Changes to a nanobody against the mycobacterial nitrite reductase small subunit

The target is the small subunit of nitrite reductase (NADH) from Mycobacteriaceae, and the sequence used here may be one domain of it.

Target sequence: MTLLNDVKTWTTACRYDFLIPNRGVGVLLPDGAQAALFRLDDGTVHAVGNIDPFSGAAVMSRGIVGDRGGRATVQSPIKKQAFALDDGTCLDDPDHSLPVYETRITPDGEVQLAS

The binder is a nanobody of 121 residues, numbered sequentially along the chain.

Starting nanobody sequence: QVQLVESGGGLVQAGGSLRLSCAASGFLDNVIAMAWYRQAPGKEREWVAAITLLDGAIRYADSVKGRFTISRDNAKNTVYLQMNSLKPEDTAVYYCNVLKTDPDGFQPQYWGQGTQVTVSA

A model of the two together, with the target as the first chain:
Amino acid sequence: MTLLNDVKTWTTACRYDFLIPNRGVGVLLPDGAQAALFRLDDGTVHAVGNIDPFSGAAVMSRGIVGDRGGRATVQSPIKKQAFALDDGTCLDDPDHSLPVYETRITPDGEVQLAS
Amino acid sequence: QVQLVESGGGLVQAGGSLRLSCAASGFLDNVIAMAWYRQAPGKEREWVAAITLLDGAIRYADSVKGRFTISRDNAKNTVYLQMNSLKPEDTAVYYCNVLKTDPDGFQPQYWGQGTQVTVSA
Repeated sequence: MTLLNDVKTWTTACRYDFLIPNRGVGVLLPDGAQAALFRLDDGTVHAVGNIDPFSGAAVMSRGIVGDRGGRATVQSPIKKQAFALDDGTCLDDPDHSLPVYETRITPDGEVQLAS
Repeated sequence: QVQLVESGGGLVQAGGSLRLSCAASGFLDNVIAMAWYRQAPGKEREWVAAITLLDGAIRYADSVKGRFTISRDNAKNTVYLQMNSLKPEDTAVYYCNVLKTDPDGFQPQYWGQGTQVTVSA
């Protein structure tokens, strides 16, 4: 594997075992952006923007996790649109998306987001 | 760099049982979770069960709760899926999955080739 030379800022959000599967948490990043962080039943973690683009409210961390067509999704608790957690695409309206934040789990069990 | 080999599939009558095994080899440091998925003909792959190694959590898809049990043997790097009370709707190729952590922000997943389970009515 070739190492990437890009510099990323990693922010520790929480311990991995703090996350309840399918329940999101909000994460404030150093640049002021607000992310919604999810742990899924399969153990993966995903982070997307917390602002629902249809309502303007910072609510995606309270969204309902689901599955559509084999892709994990989060559905806005207010407007019901579903967004794919892998790329942020709104599956109900392709003109909208959430930003996606890279995530990692350190060997000692921290969940971190890149910005 | 991780190899996964599933076994234990076959043809079974409804109400029967099968036990799937997945032997993992290669670089197995920093494993986060081991899981089973399945894919029926004409359908998307769906998650079935997982063991998360960091905290020991065990999770099941609703469609299999109470019928399937996931377990593992740390000494042999093997995960099992005990499937009881099988139904025709459980017919699928079953895949083993290993999730690792990656310092560059990727969560690489490794897949086996799958083992066919066929449940006759």

Every structure and every ranking described below is computed; they express a predicted change in binding, and no measurement stands behind them.

The first round makes two proline mutations in the binder, A50P/T101P. In the starting design, A50 in CDR2 rests against D42 of the target, and T101 in CDR3 lies against I105, its side chain hydrogen-bonded to that residue's backbone. The double mutant is predicted to rank far worse, so the starting design remains the parent sequence. The model finds no placement it trusts for either proline, which leaves no new contacts to describe. A likely contributor is that proline has no hydroxyl group with which to replace the threonine's hydrogen bond, but the two mutations are not separated.

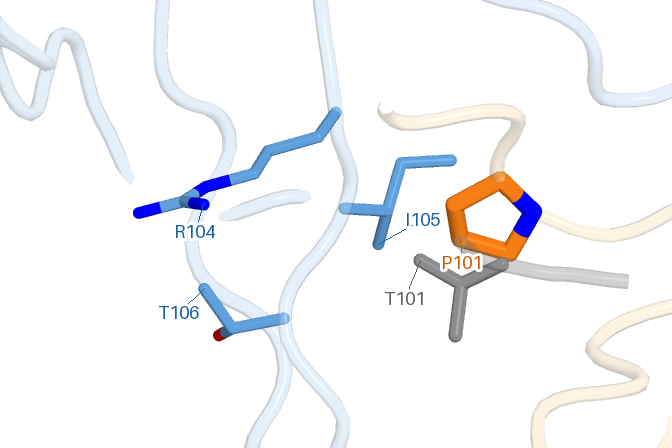
Close-up of T101P laid onto the earlier design's pose, with the old side chain in gray, the new one in orange and target residues R104, I105 and T106 in blue. Each close-up shows one of several predicted models, with close polar atoms joined by dashes; a bond that most other predictions lack is treated as absent in the text.

The next round returns to T101 and pairs it with a neighbour in CDR3: L99F/T101K. L99 sits against G43 and T44 of the target, while T101 has the I105 contacts already described. This pair also ranks far worse, and the parent sequence is unchanged. Again neither new side chain is placed with confidence. Lysine is longer than threonine and carries a positive charge, which probably suits the greasy side chain of I105 poorly; phenylalanine is bulkier than leucine. How much each contributes cannot be told.

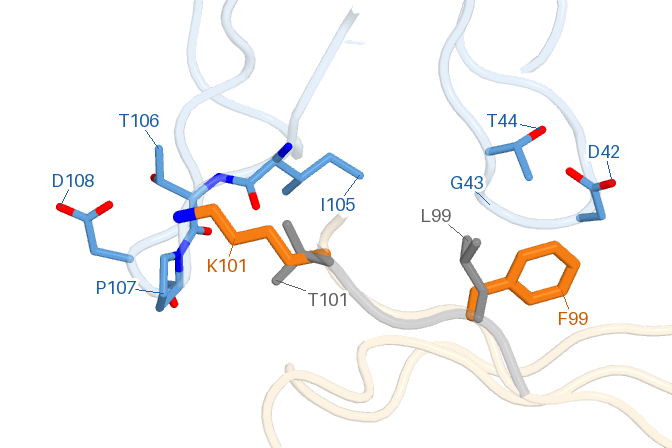
Close-up of T101K and L99F laid onto the earlier design's pose, with target residues including G43, T44, I105 and T106.

The third round tests R59H/L99Y. R59, in CDR2, lies against P21 and D41 of the target and forms a salt bridge with D41. L99 is the leucine beside G43 and T44. The predicted ranking is far worse, and neither mutation is kept. No reliable contacts emerge for H59 or Y99. Histidine is shorter than arginine and mostly uncharged at neutral pH, so a weaker hold on D41 is one plausible cause; a larger aromatic ring at position 99 is another.

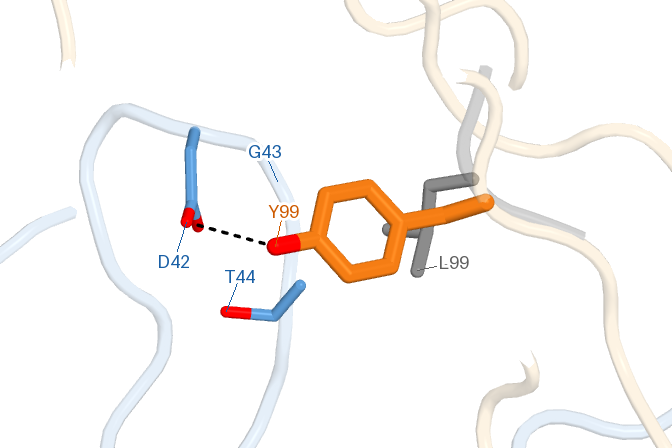
Close-up of L99Y beside target residues D42, G43 and T44.

The fourth round shuffles two similar side chains in CDR1, V31I/I32V. V31 has no steady contact with the target, whereas I32 sits against Y16 and I105. This version ranks better and becomes the new parent sequence, carrying I31 and V32. V32 keeps both of its predecessor's contacts, and I31 still has none. Nearby, T101 loses its hydrogen bond to the backbone of I105 but gains contacts with T106 and P107. The slightly smaller valine may let the neighbouring loop resettle, although the contacts alone do not establish why the ranking improves.

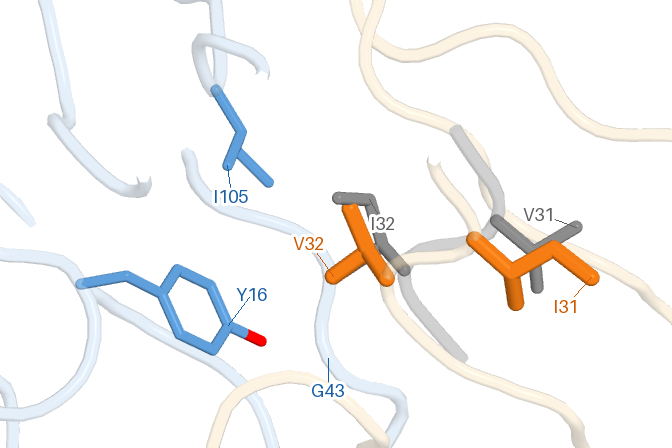
Close-up of I32V and V31I with target residues Y16, G43 and I105.

Two adjacent CDR3 residues change in the next round, G105A/F106Y. In the parent, G105 makes only marginal contact with T103 and R104, and F106 only grazes T103. The pair ranks about the same, so the parent sequence stands. This is instructive, because the new tyrosine appears to do a good deal: Y106 hydrogen-bonds to K8 and E102 and rests against E102, while P103 of the binder gains a contact with P107. A105 remains peripheral, near R104. One inference is that the new polar contacts cost about as much as they return, since both partners must give up water to make them.

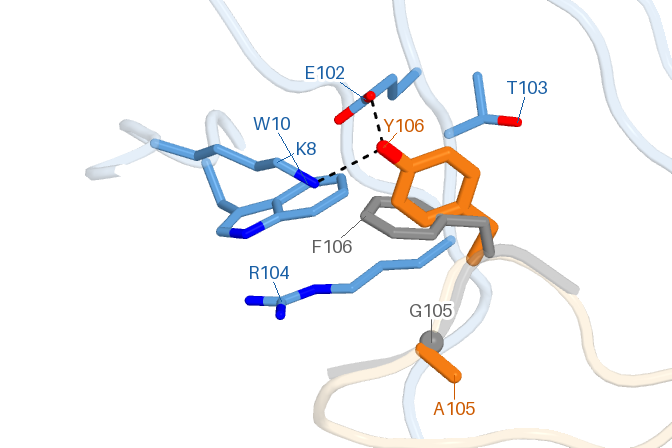
Close-up of F106Y and G105A with target residues K8, W10, E102, T103 and R104.

Attention then moves to CDR2 with T52N/D55N. T52 touches Y16 of the target. D55 sits against D17 and forms a salt bridge with R39. The double mutant ranks far worse and is dropped. The model does not commit to a position for either asparagine. Replacing D55 with asparagine removes the negative charge that pairs with R39, which is a reasonable explanation, though T52N changes at the same time and may share the blame.

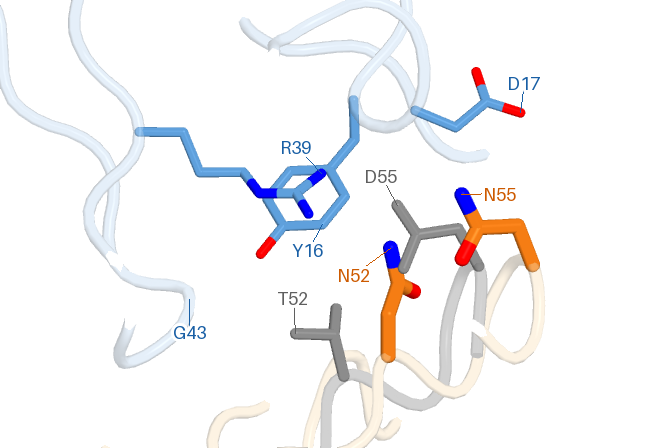
Close-up of T52N and D55N with target residues Y16, D17, R39 and G43.

Position 52 changes again in the following round, this time to a greasy side chain, in T52I/D104E. T52 still touches Y16, and D104 in CDR3 comes only marginally close to R104. The pair ranks better, and I52 and E104 enter the parent sequence. I52 keeps the contact with Y16, and E104 stays at the edge of R104, its negative charge preserved. Two contacts elsewhere disappear, N30 with P107 and A50 with D42, so the gain is not a matter of more contacts. Isoleucine offers the aromatic ring of Y16 a larger nonpolar surface than threonine does, which may be what helps, but D104E is not tested apart from it.

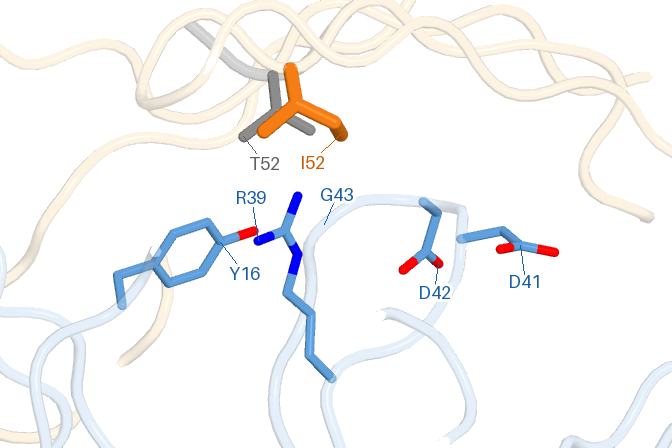
Close-up of T52I with target residues Y16, R39, D41, D42 and G43.

The next pair lies at the end of CDR3: P108K/Q109H. P108 has no steady contact with the target, and Q109 only skirts T44. The result ranks better, so K108 and H109 are carried forward. Neither new side chain gains a firm contact of its own. The differences appear elsewhere: the backbones of G105 and I105 now hydrogen-bond to each other, and F106 settles against W10 and E102. In exchange, V32 loses I105, and T101 loses T106 and P107. The mutations may act indirectly, through the shape of the loop, but the contacts do not settle the question.

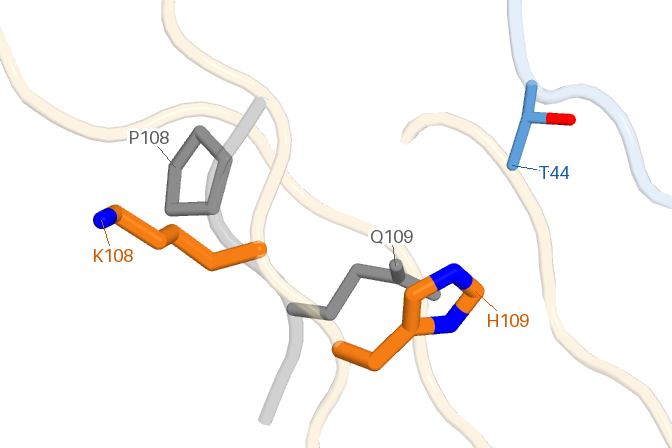
Close-up of Q109H and P108K near target residue T44.

With F106 now better engaged, the following round enlarges it and its neighbour, G105Y/F106W. G105 holds its backbone hydrogen bond with I105, and F106 lies against W10, E102 and R104. The pair ranks worse, and the parent sequence is retained. Y105 keeps the backbone hydrogen bond and adds contacts with R104, T106 and P107; V32 regains I105. W106 keeps W10 and E102 but loses R104. More contacts therefore do not bring a better prediction here, and the bulk of two large aromatic side chains in one short loop may be the cost.

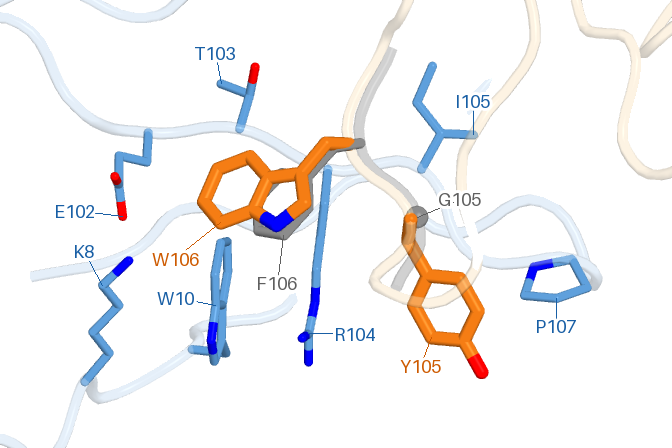
Close-up of F106W and G105Y with target residues including W10, E102, R104, I105 and P107.

The next round puts an acid in CDR2 and trims the aromatic residue in CDR3, I52D/F106L. I52 rests against Y16, and F106 against W10, E102 and R104. This version ranks far worse and is rejected. On paper D52 looks well employed: it touches and hydrogen-bonds to Y16 and forms a salt bridge with R39. Yet L106 retains only E102, T101 loses I105, and R59 of the binder, though hydrogen-bonded to the backbone of D41, now sits near the equally positive R39. The likely lesson is that a new salt bridge need not repay the loss of nonpolar contact, with both mutations contributing to that loss.

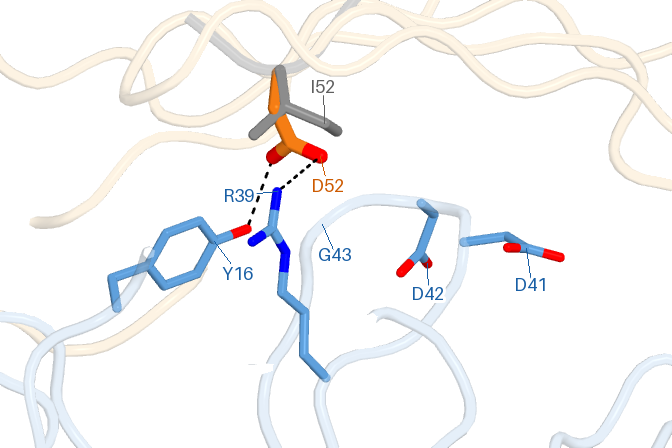
Close-up of I52D with target residues Y16, R39, D41, D42 and G43.

A33P/R59L follows. A33, in CDR1, is only loosely near D42, while R59 touches P21 and D41 and holds its salt bridge with D41. The ranking is far worse, and the parent sequence does not change. Neither P33 nor L59 is placed with any assurance. Leucine cannot pair with the negative charge of D41 or hydrogen-bond through its side chain, which plausibly hurts; proline restricts the backbone of CDR1, which may hurt as well.

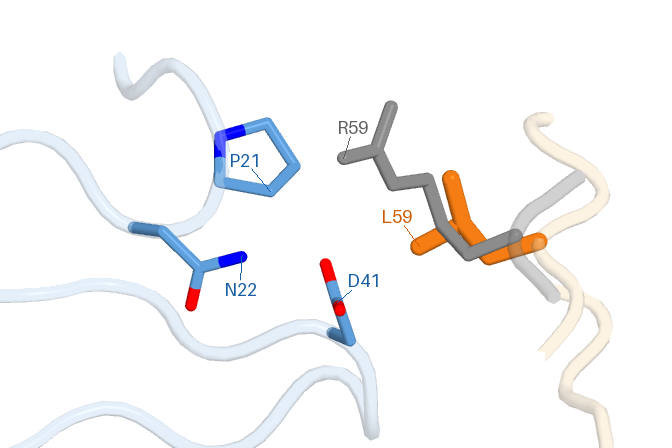
Close-up of R59L with target residues P21, N22 and D41.

Two charges enter CDR2 in A50K/I52E. A50 lies at the margin of D41 and D42, and I52 rests against Y16. The pair ranks far worse and is discarded. A lysine near two aspartates might seem an obvious fit, but the model gives no dependable pose in which to see such a pairing. As with I52D, an acid replaces a nonpolar side chain facing Y16, and that is the likelier fault, although A50K cannot be cleared.

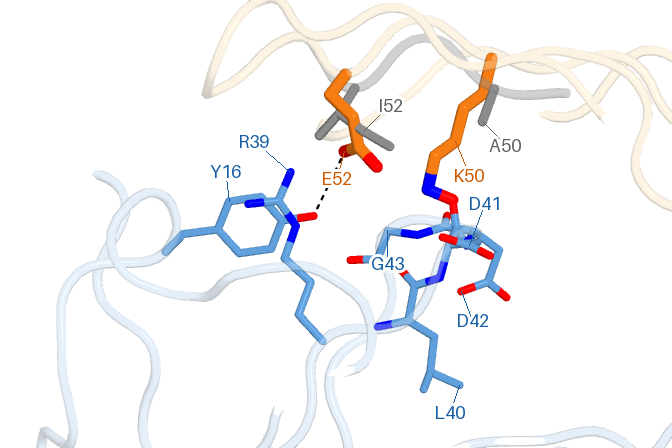
Close-up of I52E and A50K with target residues including Y16, R39, D41 and D42.

The next round shortens one side chain and removes the charge from another, L54V/E104L. L54 in CDR2 touches Y16, and E104 stays on the fringe of R104. Together they rank worse, so both original residues remain. The contacts hardly move: V54 still meets Y16, and L104 is still near R104. Valine offers less nonpolar surface than leucine, and leucine at 104 gives up a negative charge close to a positive one. Either could account for the drop.

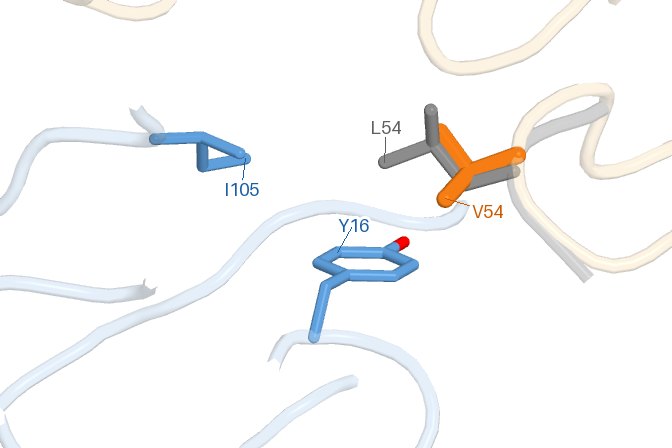
Close-up of L54V with target residues Y16 and I105.

A57S/H109Q is a milder pair. A57 in CDR2 is only faintly in contact with R39, and H109 has a similarly slight contact with T44. The ranking is about the same, and the parent sequence keeps A57 and H109. S57 gains a hydrogen bond to R39, while Q109 lies close to D42 and T44 without engaging either firmly. The additional hydrogen bond may be offset by the water it displaces. Position 109 here reverts to the glutamine of the starting design with no clear penalty, which hints that the histidine matters little, unless A57S masks a loss.

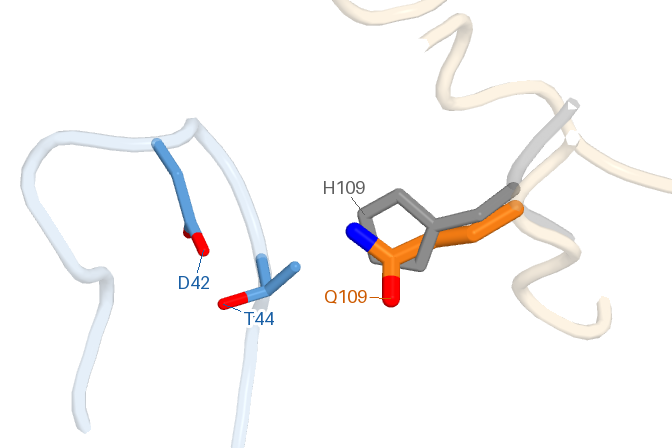
Close-up of H109Q with target residues D42 and T44.

R59S/T101L revisits two positions. R59 contributes its contacts with P21 and D41 and the salt bridge to D41; T101 now touches only I105. The pair ranks about the same, and the parent sequence stays. S59 loses the salt bridge but still lies against D41 and hydrogen-bonds to its backbone, while L101 keeps I105. Q107 exchanges its contact with I105 for one with T44. A small polar residue thus seems able to stand in for R59, perhaps helped by a leucine that suits nonpolar I105.

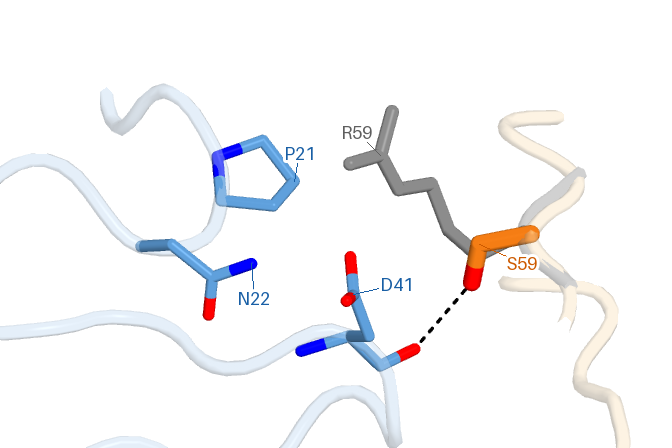
Close-up of R59S with target residues P21, N22 and D41.

Two larger aromatic side chains arrive in V32F/D55W. V32 sits against Y16, and D55 touches D17 and bridges to R39. The double mutant ranks far worse and is not kept. The model offers no trustworthy arrangement for F32 or W55. Tryptophan is neutral and cannot form the salt bridge with R39, which probably matters, while the extra size of phenylalanine at position 32 is a second possible cause.

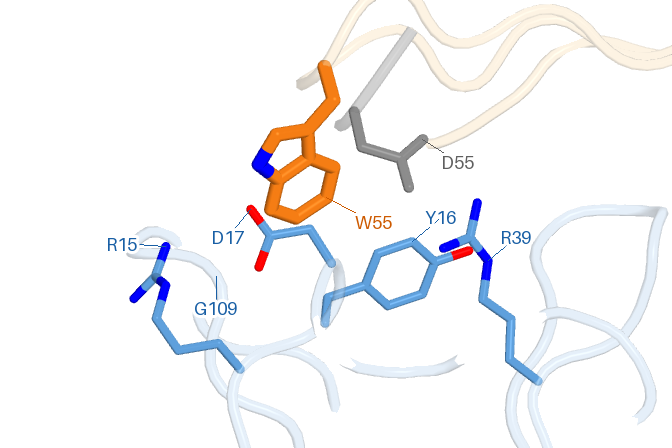
Close-up of D55W with target residues including Y16, D17 and R39.

A33S/L54P comes next. A33 is slightly in contact with D42, and L54 rests against Y16. This pair ranks about the same, and the parent sequence is unaltered. S33 hydrogen-bonds to the backbone of D42, and P54 still meets Y16. I52 also gains a contact with D42, and H109 a hydrogen bond to T44. These additions bring no predicted advantage. That the proline is tolerated may reflect the nonpolar surface it still presents to Y16.

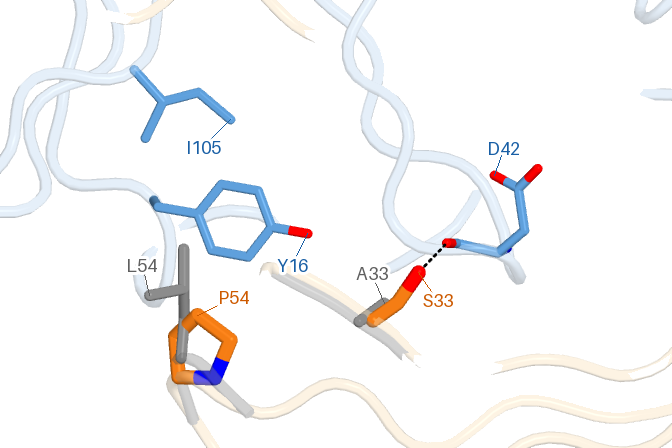
Close-up of L54P and A33S with target residues Y16, D42 and I105.

The tryptophan at 106 returns beside a proline in F106W/Q107P. F106 touches W10, E102 and R104. Q107 is among the busiest residues in CDR3: its side chain hydrogen-bonds to T103 and to the backbone of V45, and it lies against V45 and I105. The pair ranks worse, and the parent sequence stands. W106 keeps W10 and E102 without R104, and P107 has only a marginal contact with T103. L99 also loses G43, and T101 loses I105, while V32 gains I105. Proline has no side-chain amide to make the glutamine's hydrogen bonds, a probable part of the cost.

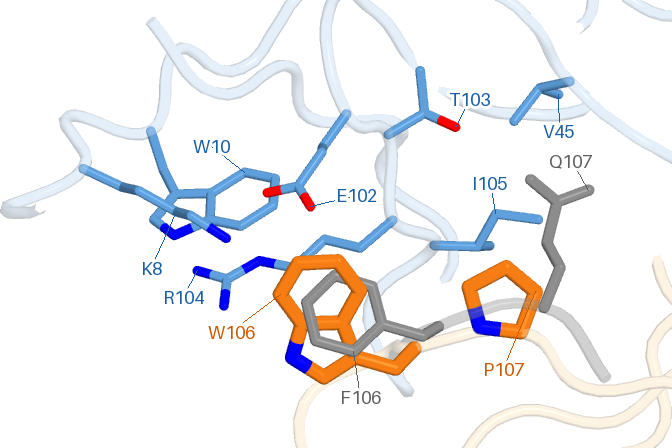
Close-up of F106W and Q107P with target residues including W10, V45, E102, T103 and I105.

The last round combines the same tryptophan with a return to isoleucine in CDR1, V32I/F106W. V32 sits against Y16, and F106 against W10, E102 and R104. It ranks worse, and neither mutation is adopted. I32 touches both Y16 and I105, so it gains a contact, while W106 again lacks R104. The larger tryptophan probably fits this spot less well than phenylalanine, since it has now ranked worse with three different partners, though never alone.

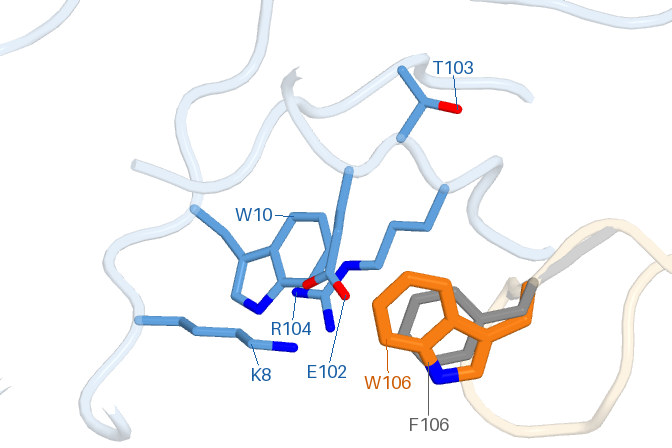
Close-up of F106W with target residues K8, W10, E102, T103 and R104.

The best design overall is therefore the parent sequence left by P108K/Q109H. It differs from the starting design by V31I, I32V, T52I, D104E, P108K and Q109H, and is predicted to rank far better than it.

Final nanobody sequence: QVQLVESGGGLVQAGGSLRLSCAASGFLDNIVAMAWYRQAPGKEREWVAAIILLDGAIRYADSVKGRFTISRDNAKNTVYLQMNSLKPEDTAVYYCNVLKTDPEGFQKHYWGQGTQVTVSA

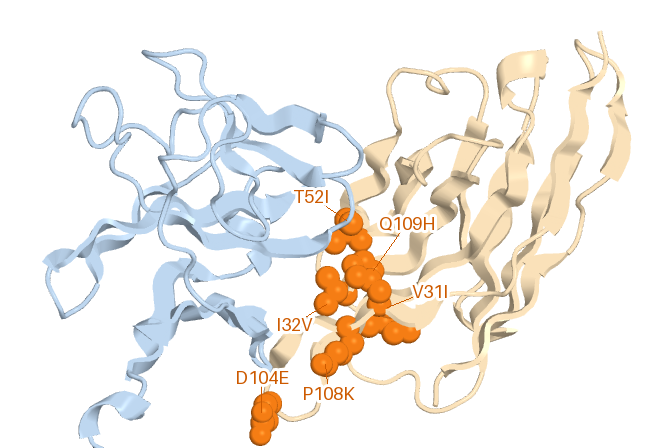
The whole final complex, with the target in pale blue, the binder in pale orange and the side chains that differ from the starting design as orange spheres.

What the predictions favor on this target is a nonpolar patch framed by a few well-placed polar partners. Y16 of the target is met by V32, I52 and L54 of the binder, and these positions call for modest, nonpolar side chains. At position 52, isoleucine arrives with an improvement, while asparagine, aspartate and glutamate all appear in pairs that rank far worse. Position 54 seems to accept proline, and valine is doubtful. Position 32 favors valine, with phenylalanine suspect. In CDR3, L99 sits against G43 and T44, and both aromatic replacements fall in pairs that rank far worse. T101 faces I105, where threonine or leucine appears acceptable and lysine or proline does not. F106 covers W10, E102 and R104; phenylalanine is the safest choice, tyrosine looked neutral in an earlier parent sequence, and tryptophan is best avoided.

Among the polar positions, D55 should probably remain an acid to pair with R39, since both neutral replacements accompany large losses. R59 pairs with D41, but serine appears to suffice, so the need is for a polar side chain more than for a full charge; leucine and histidine are risky. Q107 merits keeping for its hydrogen bonds to T103 and V45. A50 is best left small, as proline and lysine both accompany large losses, and A33 seems to tolerate serine but perhaps not proline. Most of these lessons come from paired mutations, so each is a leaning and not a proof. The broader caution is that an added hydrogen bond or salt bridge often brings no predicted gain here, and that a charge set against Y16 is expected to cost more than it returns.